# Reshaping a nanobody against NudI

The binding site on NudI, a nucleoside triphosphatase from Pseudomonadota, poses a problem of mixed chemistry. Charged side chains sit beside greasy ones across helices, strands and loops, so a binder has to cover hydrophobic surface without stranding charges away from water.

The target sequence: MRQRTIVCPVIQNQGEYLLCKMADDRGVFPGQWALSGGGMEAGETMEEALRREIREELGDALEITDVKPWAFRDDVRVKTYADGTIEQIYMIYLIFDCVSANRDVTFNEEFQAIAWVKPEALAGMDLNVATRETFRQKGLL

The starting nanobody: QVQLQESGGGLVQPGGSLRLSCAASGSDLSRYDGGWYRQPPGKQREWVATIDTDGTAYYADSVKGRFAISRDNAKNTVYLQMNDLKPEDTAVYYCNAQTYSSPSWGQGTQVTVSS

Backbone model:
Amino acid sequence: MRQRTIVCPVIQNQGEYLLCKMADDRGVFPGQWALSGGGMEAGETMEEALRREIREELGDALEITDVKPWAFRDDVRVKTYADGTIEQIYMIYLIFDCVSANRDVTFNEEFQAIAWVKPEALAGMDLNVATRETFRQKGLL
Amino acid sequence: QVQLQESGGGLVQPGGSLRLSCAASGSDLSRYDGGWYRQPPGKQREWVATIDTDGTAYYADSVKGRFAISRDNAKNTVYLQMNDLKPEDTAVYYCNAQTYSSPSWGQGTQVTVSS
């Protein structure tokens, strides 16, 4: 079973959380809101991967002033290919609390929108499973 | 892979009610978040409601207080109770089942709210 390690920044500014709406053309369910993040690459530390993913997905102008490990979680993702073959992927999620000094986001083609969201508004959003579980574990859902 | 089939759609007058069902086969739905989405005529599919594996429900603002999502894991089924229906609720309604993987989708059921 193939393994992937995902670094996931929970970015907060002035009590609001950064959420990113997935682009419709990415093969995942369109319109779900997610935390930014992505796979670690060979040779990276966790913080190197986290800061690279933030830069790639959210731009160079978003200033992250604090990064703290918060939690980790795992799961098995099942992928079905067009020829009917099934791949199980063991996913490790490394979740970090992050604080930003500003809200200057330039998001990439992974996303179609971003929002800074008060905790009480989270329940009205179509969050993907991983993002919803993260906020549940934080006691915000 | 889980297979999903919606039922319970139909024609209803404004202010009326419908209950949609989403029956699962091929896998145990209890480990999935259950979701309802709708596609109004000429528009893109939009999120309506989600019920997680712990039974907590989440709603889009446009349906909050009028719709109720629920699950019956013994029957391997997710439901959407739709009350106080309005013409803008007219759509094809789809259920899905989701974990960290790509969701599985049903075929859809038509709901028409018309006087």

All structures here are computed, as is every verdict on whether binding rises, falls or holds. Residues are numbered sequentially along each chain, not by an antibody scheme. Each mutant carries replacements in the nanobody and is compared with the template, the best design so far.

1. Which direction does binding move with Gln98 to Glu and Ser101 to Leu? Sharply downward, the prediction says. In the template, these CDR3 residues both make hydrogen bonds: Gln98 to the target's Gln32, and Ser101 to the backbone of its Val78. The mutant has no reliable docking position, and either the new charge or the added bulk could be responsible.

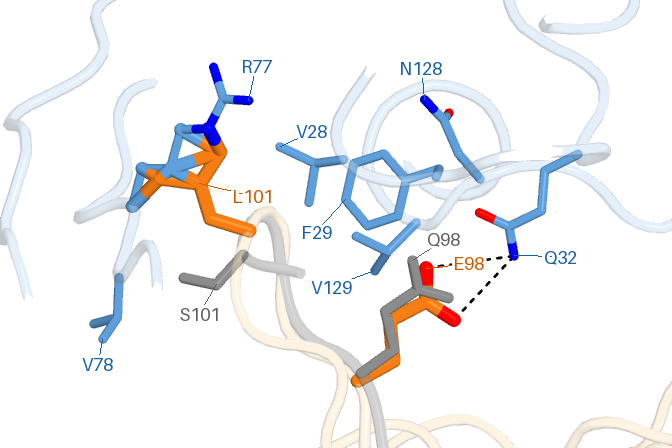
Gln98 to Glu and Ser101 to Leu near target Gln32 and Val78, with old side chains gray, new ones orange and target residues blue. Each close-up shows one of several predicted models, with close polar atoms joined by dashes; a bond that most other predictions lack is treated as absent in the text.

2. Do Ser102 to Thr and Pro103 to Phe make the nanobody a weaker binder? No, a stronger one is predicted. Pro103 touches only the target's Phe29, while Phe103 covers Val28 too, plausibly a better fit for this greasy loop. Thr102 adds glancing contacts, and the binder's Ser101 settles against target Arg77. The replacements share the credit, and this mutant becomes the template.

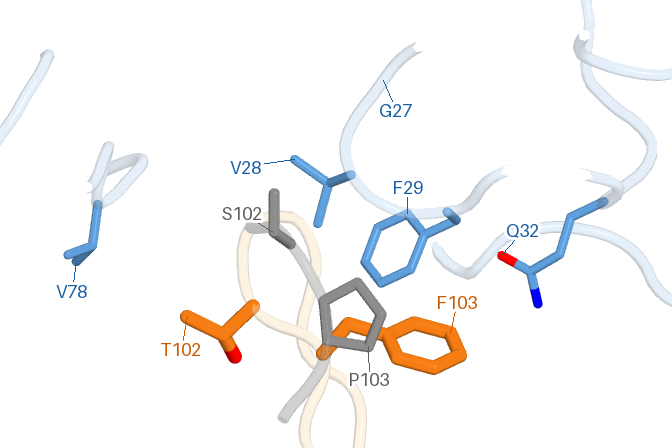
Ser102 to Thr and Pro103 to Phe beside target Val28, Phe29 and Val78.

3. True or false: Tyr58 to Glu strengthens binding. False; predicted binding gets much weaker, with no dependable pose. This CDR2 tyrosine lies against the target's Ala123, Arg132 and Leu141. Glutamate might seem a good partner for arginine, but it probably cannot replace a broad ring on mostly nonpolar surface.

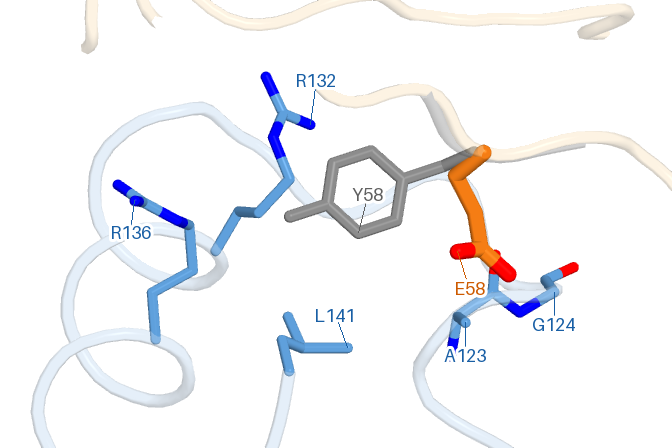
Tyr58 to Glu, overlaid on the template's pose, with target Ala123, Arg132 and Leu141.

4. Do Tyr58 to Pro and Phe103 to Tyr weaken the interaction? Yes, severely in the model, which finds no convincing complex. Position 103 merely gains a hydroxyl, whereas position 58 loses its ring again and has its backbone constrained. Proline is the likelier culprit.

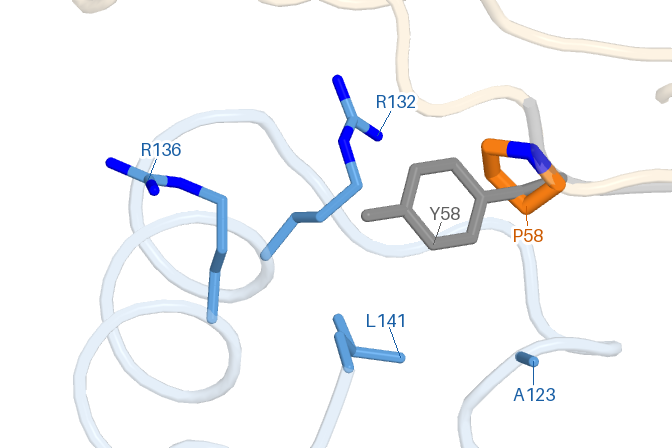
Tyr58 to Pro near target Ala123, Arg132 and Leu141.

5. Suppose someone swapped Tyr100 to Leu and Phe103 to Tyr. Would that be an upgrade? No, the prediction is a wash. Leu100 keeps the target's Asp75 and Ala130 and trades Tyr93 for Val129, suggesting that an aliphatic chain can serve here. Tyr103 still covers target Val28 and Phe29, which strengthens the case against proline in mutant 4.

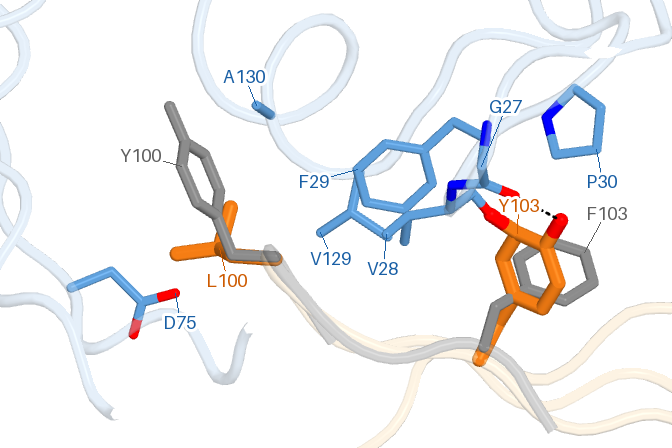
Tyr100 to Leu and Phe103 to Tyr with target Val28, Phe29, Asp75, Val129 and Ala130.

6. Which way does binding go with Asp52 to Glu and Phe103 to Ser? Nowhere; the computed result is about flat. Asp52 forms a salt bridge with target Arg136, and the longer Glu52 reaches Arg132 as well, but approaches the like-charged Glu133. Ser103 keeps target Phe29 and loses Val28, while other binder residues pick up contacts. Gains and losses may cancel.

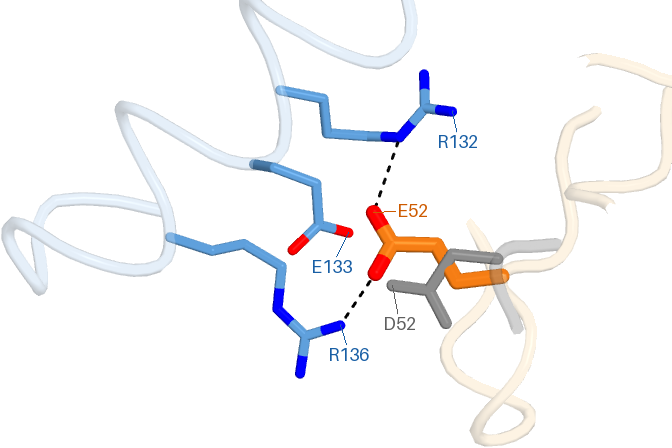
Asp52 to Glu among target Arg132, Glu133 and Arg136.

7. Do Tyr59 to Leu and Tyr100 to His make a weaker binder? Yes, a far weaker one is predicted, with no settled pose. Tyr59 only grazes the target, while Tyr100 rests on its Asp75, Tyr93 and Ala130. Histidine may be too polar for a spot that accepts leucine, though Leu59 could also contribute.

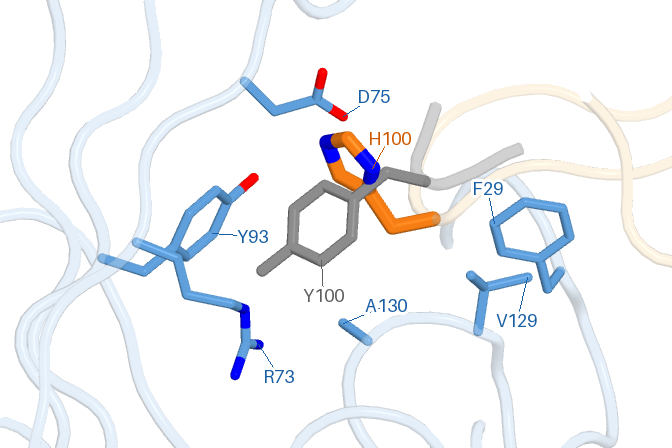
Tyr100 to His, overlaid on the template's pose, with target Asp75, Tyr93 and Ala130.

8. True or false: Thr102 to Pro improves binding. False; modelled binding drops steeply, and the docking becomes uncertain. Thr102 just skims the target's Val28, Phe29 and Val78, so lost contact explains little. Proline restricts the backbone and removes its amide hydrogen, which may distort CDR3.

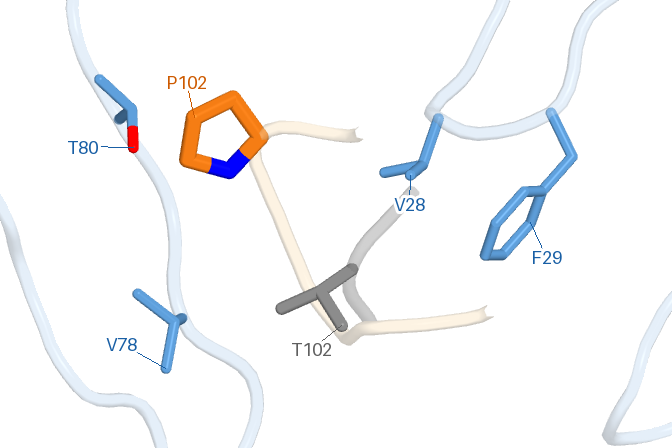
Thr102 to Pro, overlaid on the template's pose, near target Val28, Phe29 and Val78.

9. Do Ala57 to Thr and Thr102 to Ile loosen the interaction? Yes, greatly, according to the prediction. Neither residue at 57 holds a target contact, and Ile102 brushes only Val78. The binder's Asp33 also slips off target Val129. These small shifts do not explain so large a drop.

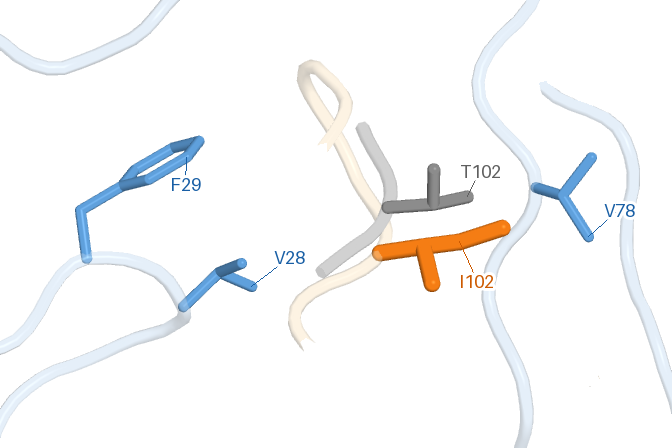
Thr102 to Ile near target Val28, Phe29 and Val78.

10. Would Asp52 to Trp with Tyr59 to Glu be an upgrade? No, a large predicted downgrade. Trp52 leans on the target's Arg132 and Arg136 but forfeits the salt bridge, while Glu59 stays peripheral. Elsewhere, the binder's Asp33, Tyr58 and Tyr100 lose target Val129, Arg132 and Tyr93, respectively. The bulky indole may be nudging the whole nanobody, though Glu59 cannot be cleared.

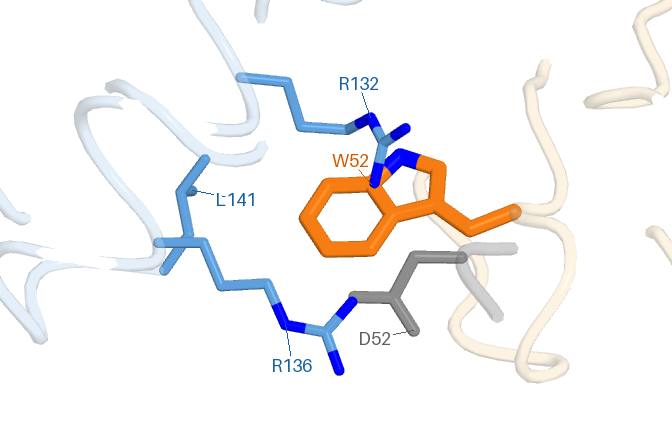
Asp52 to Trp beside target Arg132 and Arg136.

11. Where does binding head with Tyr100 to Leu and Phe103 to Val? It stays about level in the model. Leu100 again trades the target's Tyr93 for Val129, and Val103 reaches Val28 and Phe29 as phenylalanine does. Neither position appears to need an aromatic ring.

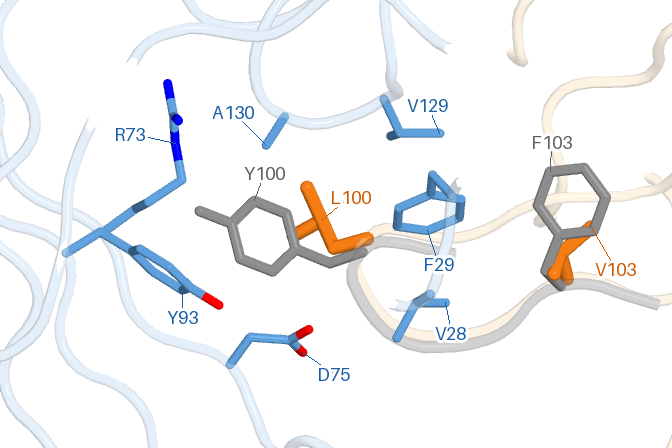
Tyr100 to Leu and Phe103 to Val with target Val28, Phe29, Tyr93 and Val129.

12. Do Tyr59 to Pro and Tyr100 to Met leave a weaker binder? No, the prediction is a stronger one. Met100 keeps the target's Asp75, Tyr93 and Ala130 and adds Val129, perhaps because its flexible chain spans what tyrosine and leucine each cover in part. Pro59, like the tyrosine before it, only skirts target Ala123 and Gly124. Their effects cannot be separated, and both enter the template.

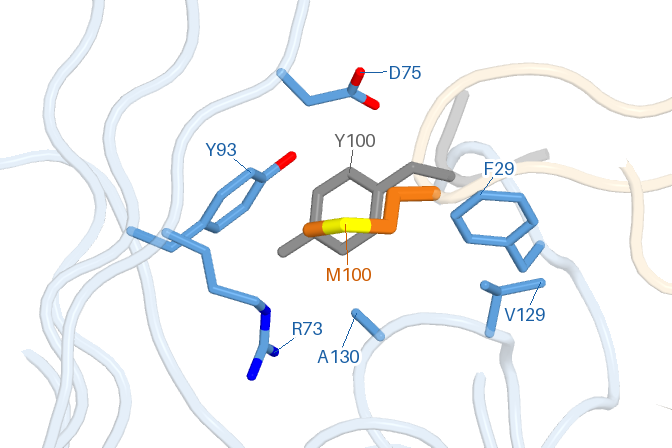
Tyr100 to Met among target Asp75, Tyr93, Val129 and Ala130.

13. True or false: Tyr58 to Leu with Ser101 to Phe strengthens binding. False; computed binding is far weaker, and no trustworthy pose emerges. Leucine may cover too little of the target's Ala123, Arg132 and Leu141, and phenylalanine may crowd the spot where Ser101 meets target Arg77. Either could be enough.

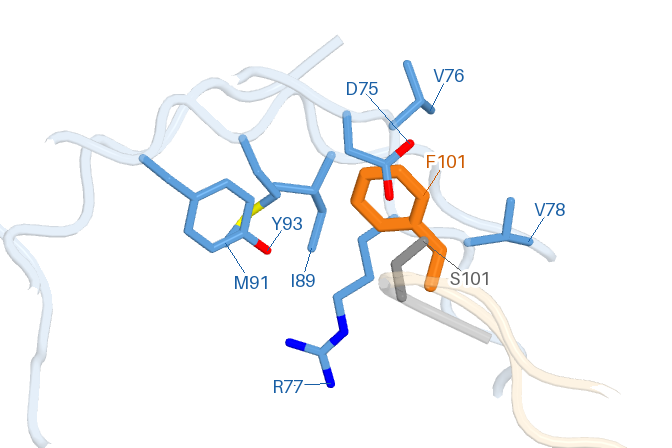
Ser101 to Phe, overlaid on the template's pose, near target Asp75, Arg77 and Val78.

14. Does Asp54 to Tyr weaken the interaction? No, it is predicted to tighten. This CDR2 aspartate forms a salt bridge with target Arg136, whereas tyrosine both hydrogen-bonds to that arginine and lies against it. The binder's Phe103 also regains a lapsed contact with target Val28. Close packing with a polar group seems worth more here than charge pairing, and Tyr54 joins the template.

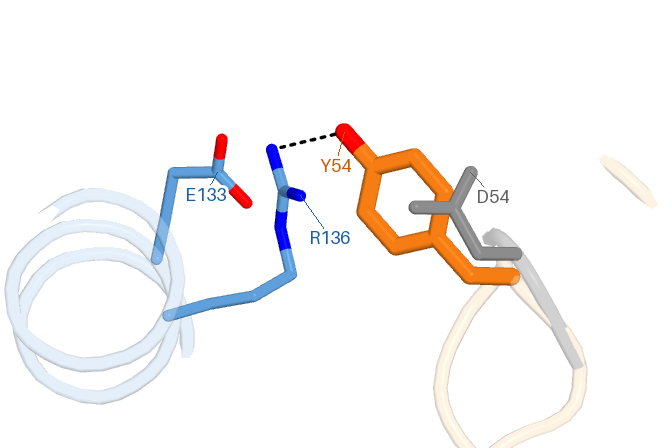
Asp54 to Tyr beside target Glu133 and Arg136.

15. Suppose Gln98 to Glu and Phe103 to Pro went in together. Is that an upgrade? No, the model shows a steep downgrade. Glu98 keeps the target's Gln32 and Val129, but both replaced positions lose Phe29, and the binder's Ser101 shifts from target Arg77 to Val78. Uncovering Phe29 or placing a charge beside greasy residues may be costly, and this mutant also undoes part of mutant 2.

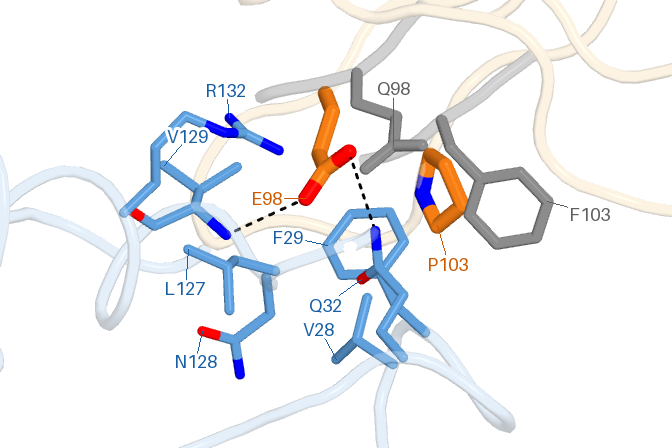
Gln98 to Glu and Phe103 to Pro with target Val28, Phe29, Gln32 and Val129.

16. Which direction does binding move with Asp52 to Val and Tyr54 to Gln? It is predicted to hold about steady. In this template, Asp52 only grazes target Arg132, and valine does the same. Gln54 loses the hydrogen bond to target Arg136 but still rests against it, suggesting that the packing matters more than that bond.

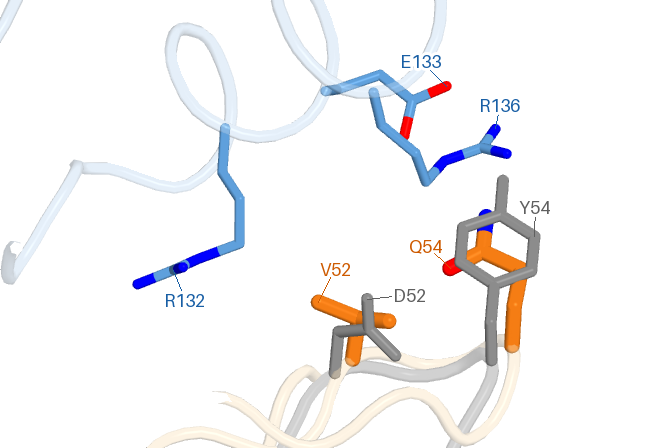
Asp52 to Val and Tyr54 to Gln near target Arg132 and Arg136.

17. Do Thr50 to Glu and Thr102 to Lys make this a weaker binder? Yes, much weaker by prediction, with no credible docking. Thr50 sits against the target's Arg132, and Thr102 brushes its Val28. Glutamate may be too long for the first spot, or lysine ill-suited to the greasy neighborhood of the second.

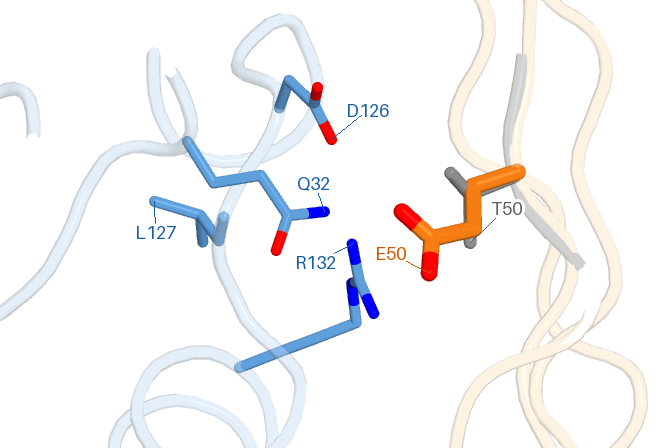
Thr50 to Glu, overlaid on the template's pose, near target Asp126 and Arg132.

The best design is mutant 14, which carries Asp54 to Tyr, Tyr59 to Pro, Tyr100 to Met, Ser102 to Thr and Pro103 to Phe. It is predicted to bind far better than the starting nanobody, with a confidently modelled interface.

Its sequence: QVQLQESGGGLVQPGGSLRLSCAASGSDLSRYDGGWYRQPPGKQREWVATIDTYGTAYPADSVKGRFAISRDNAKNTVYLQMNDLKPEDTAVYYCNAQTMSTFSWGQGTQVTVSS

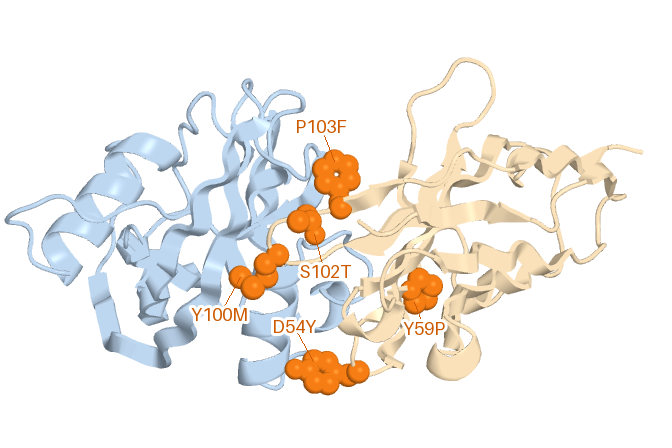
The final complex, with the target pale blue, the binder pale orange and side chains that differ from the start as orange spheres.

So what does NudI want? In CDR2, the predictions favor Tyr58 across the target's Ala123, Arg132 and Leu141, and a neutral, polar-tipped residue at 54, such as tyrosine, along its Arg136. In CDR3, they favor a flexible hydrophobe at 100 against target Tyr93, Val129 and Ala130, a neutral Gln98 by target Gln32, and a small Ser101. Phenylalanine at 103 suits the target's Val28 and Phe29, though several alternatives are tolerated. The binder's Asp33 pairs with target Arg132, and framework Tyr37 and Trp47 hold the loop around target Asp126, but these three are never varied.

The clearest things to avoid are glutamate at 58 and proline at 102, each predicted to be damaging alone. Glutamate at 50 or 98, histidine at 100 and bulk at 52 or 101 are also suspect, though they appear only in pairs. Overall, the predictions favor fitting closely against this target over adding charges to match its arginines.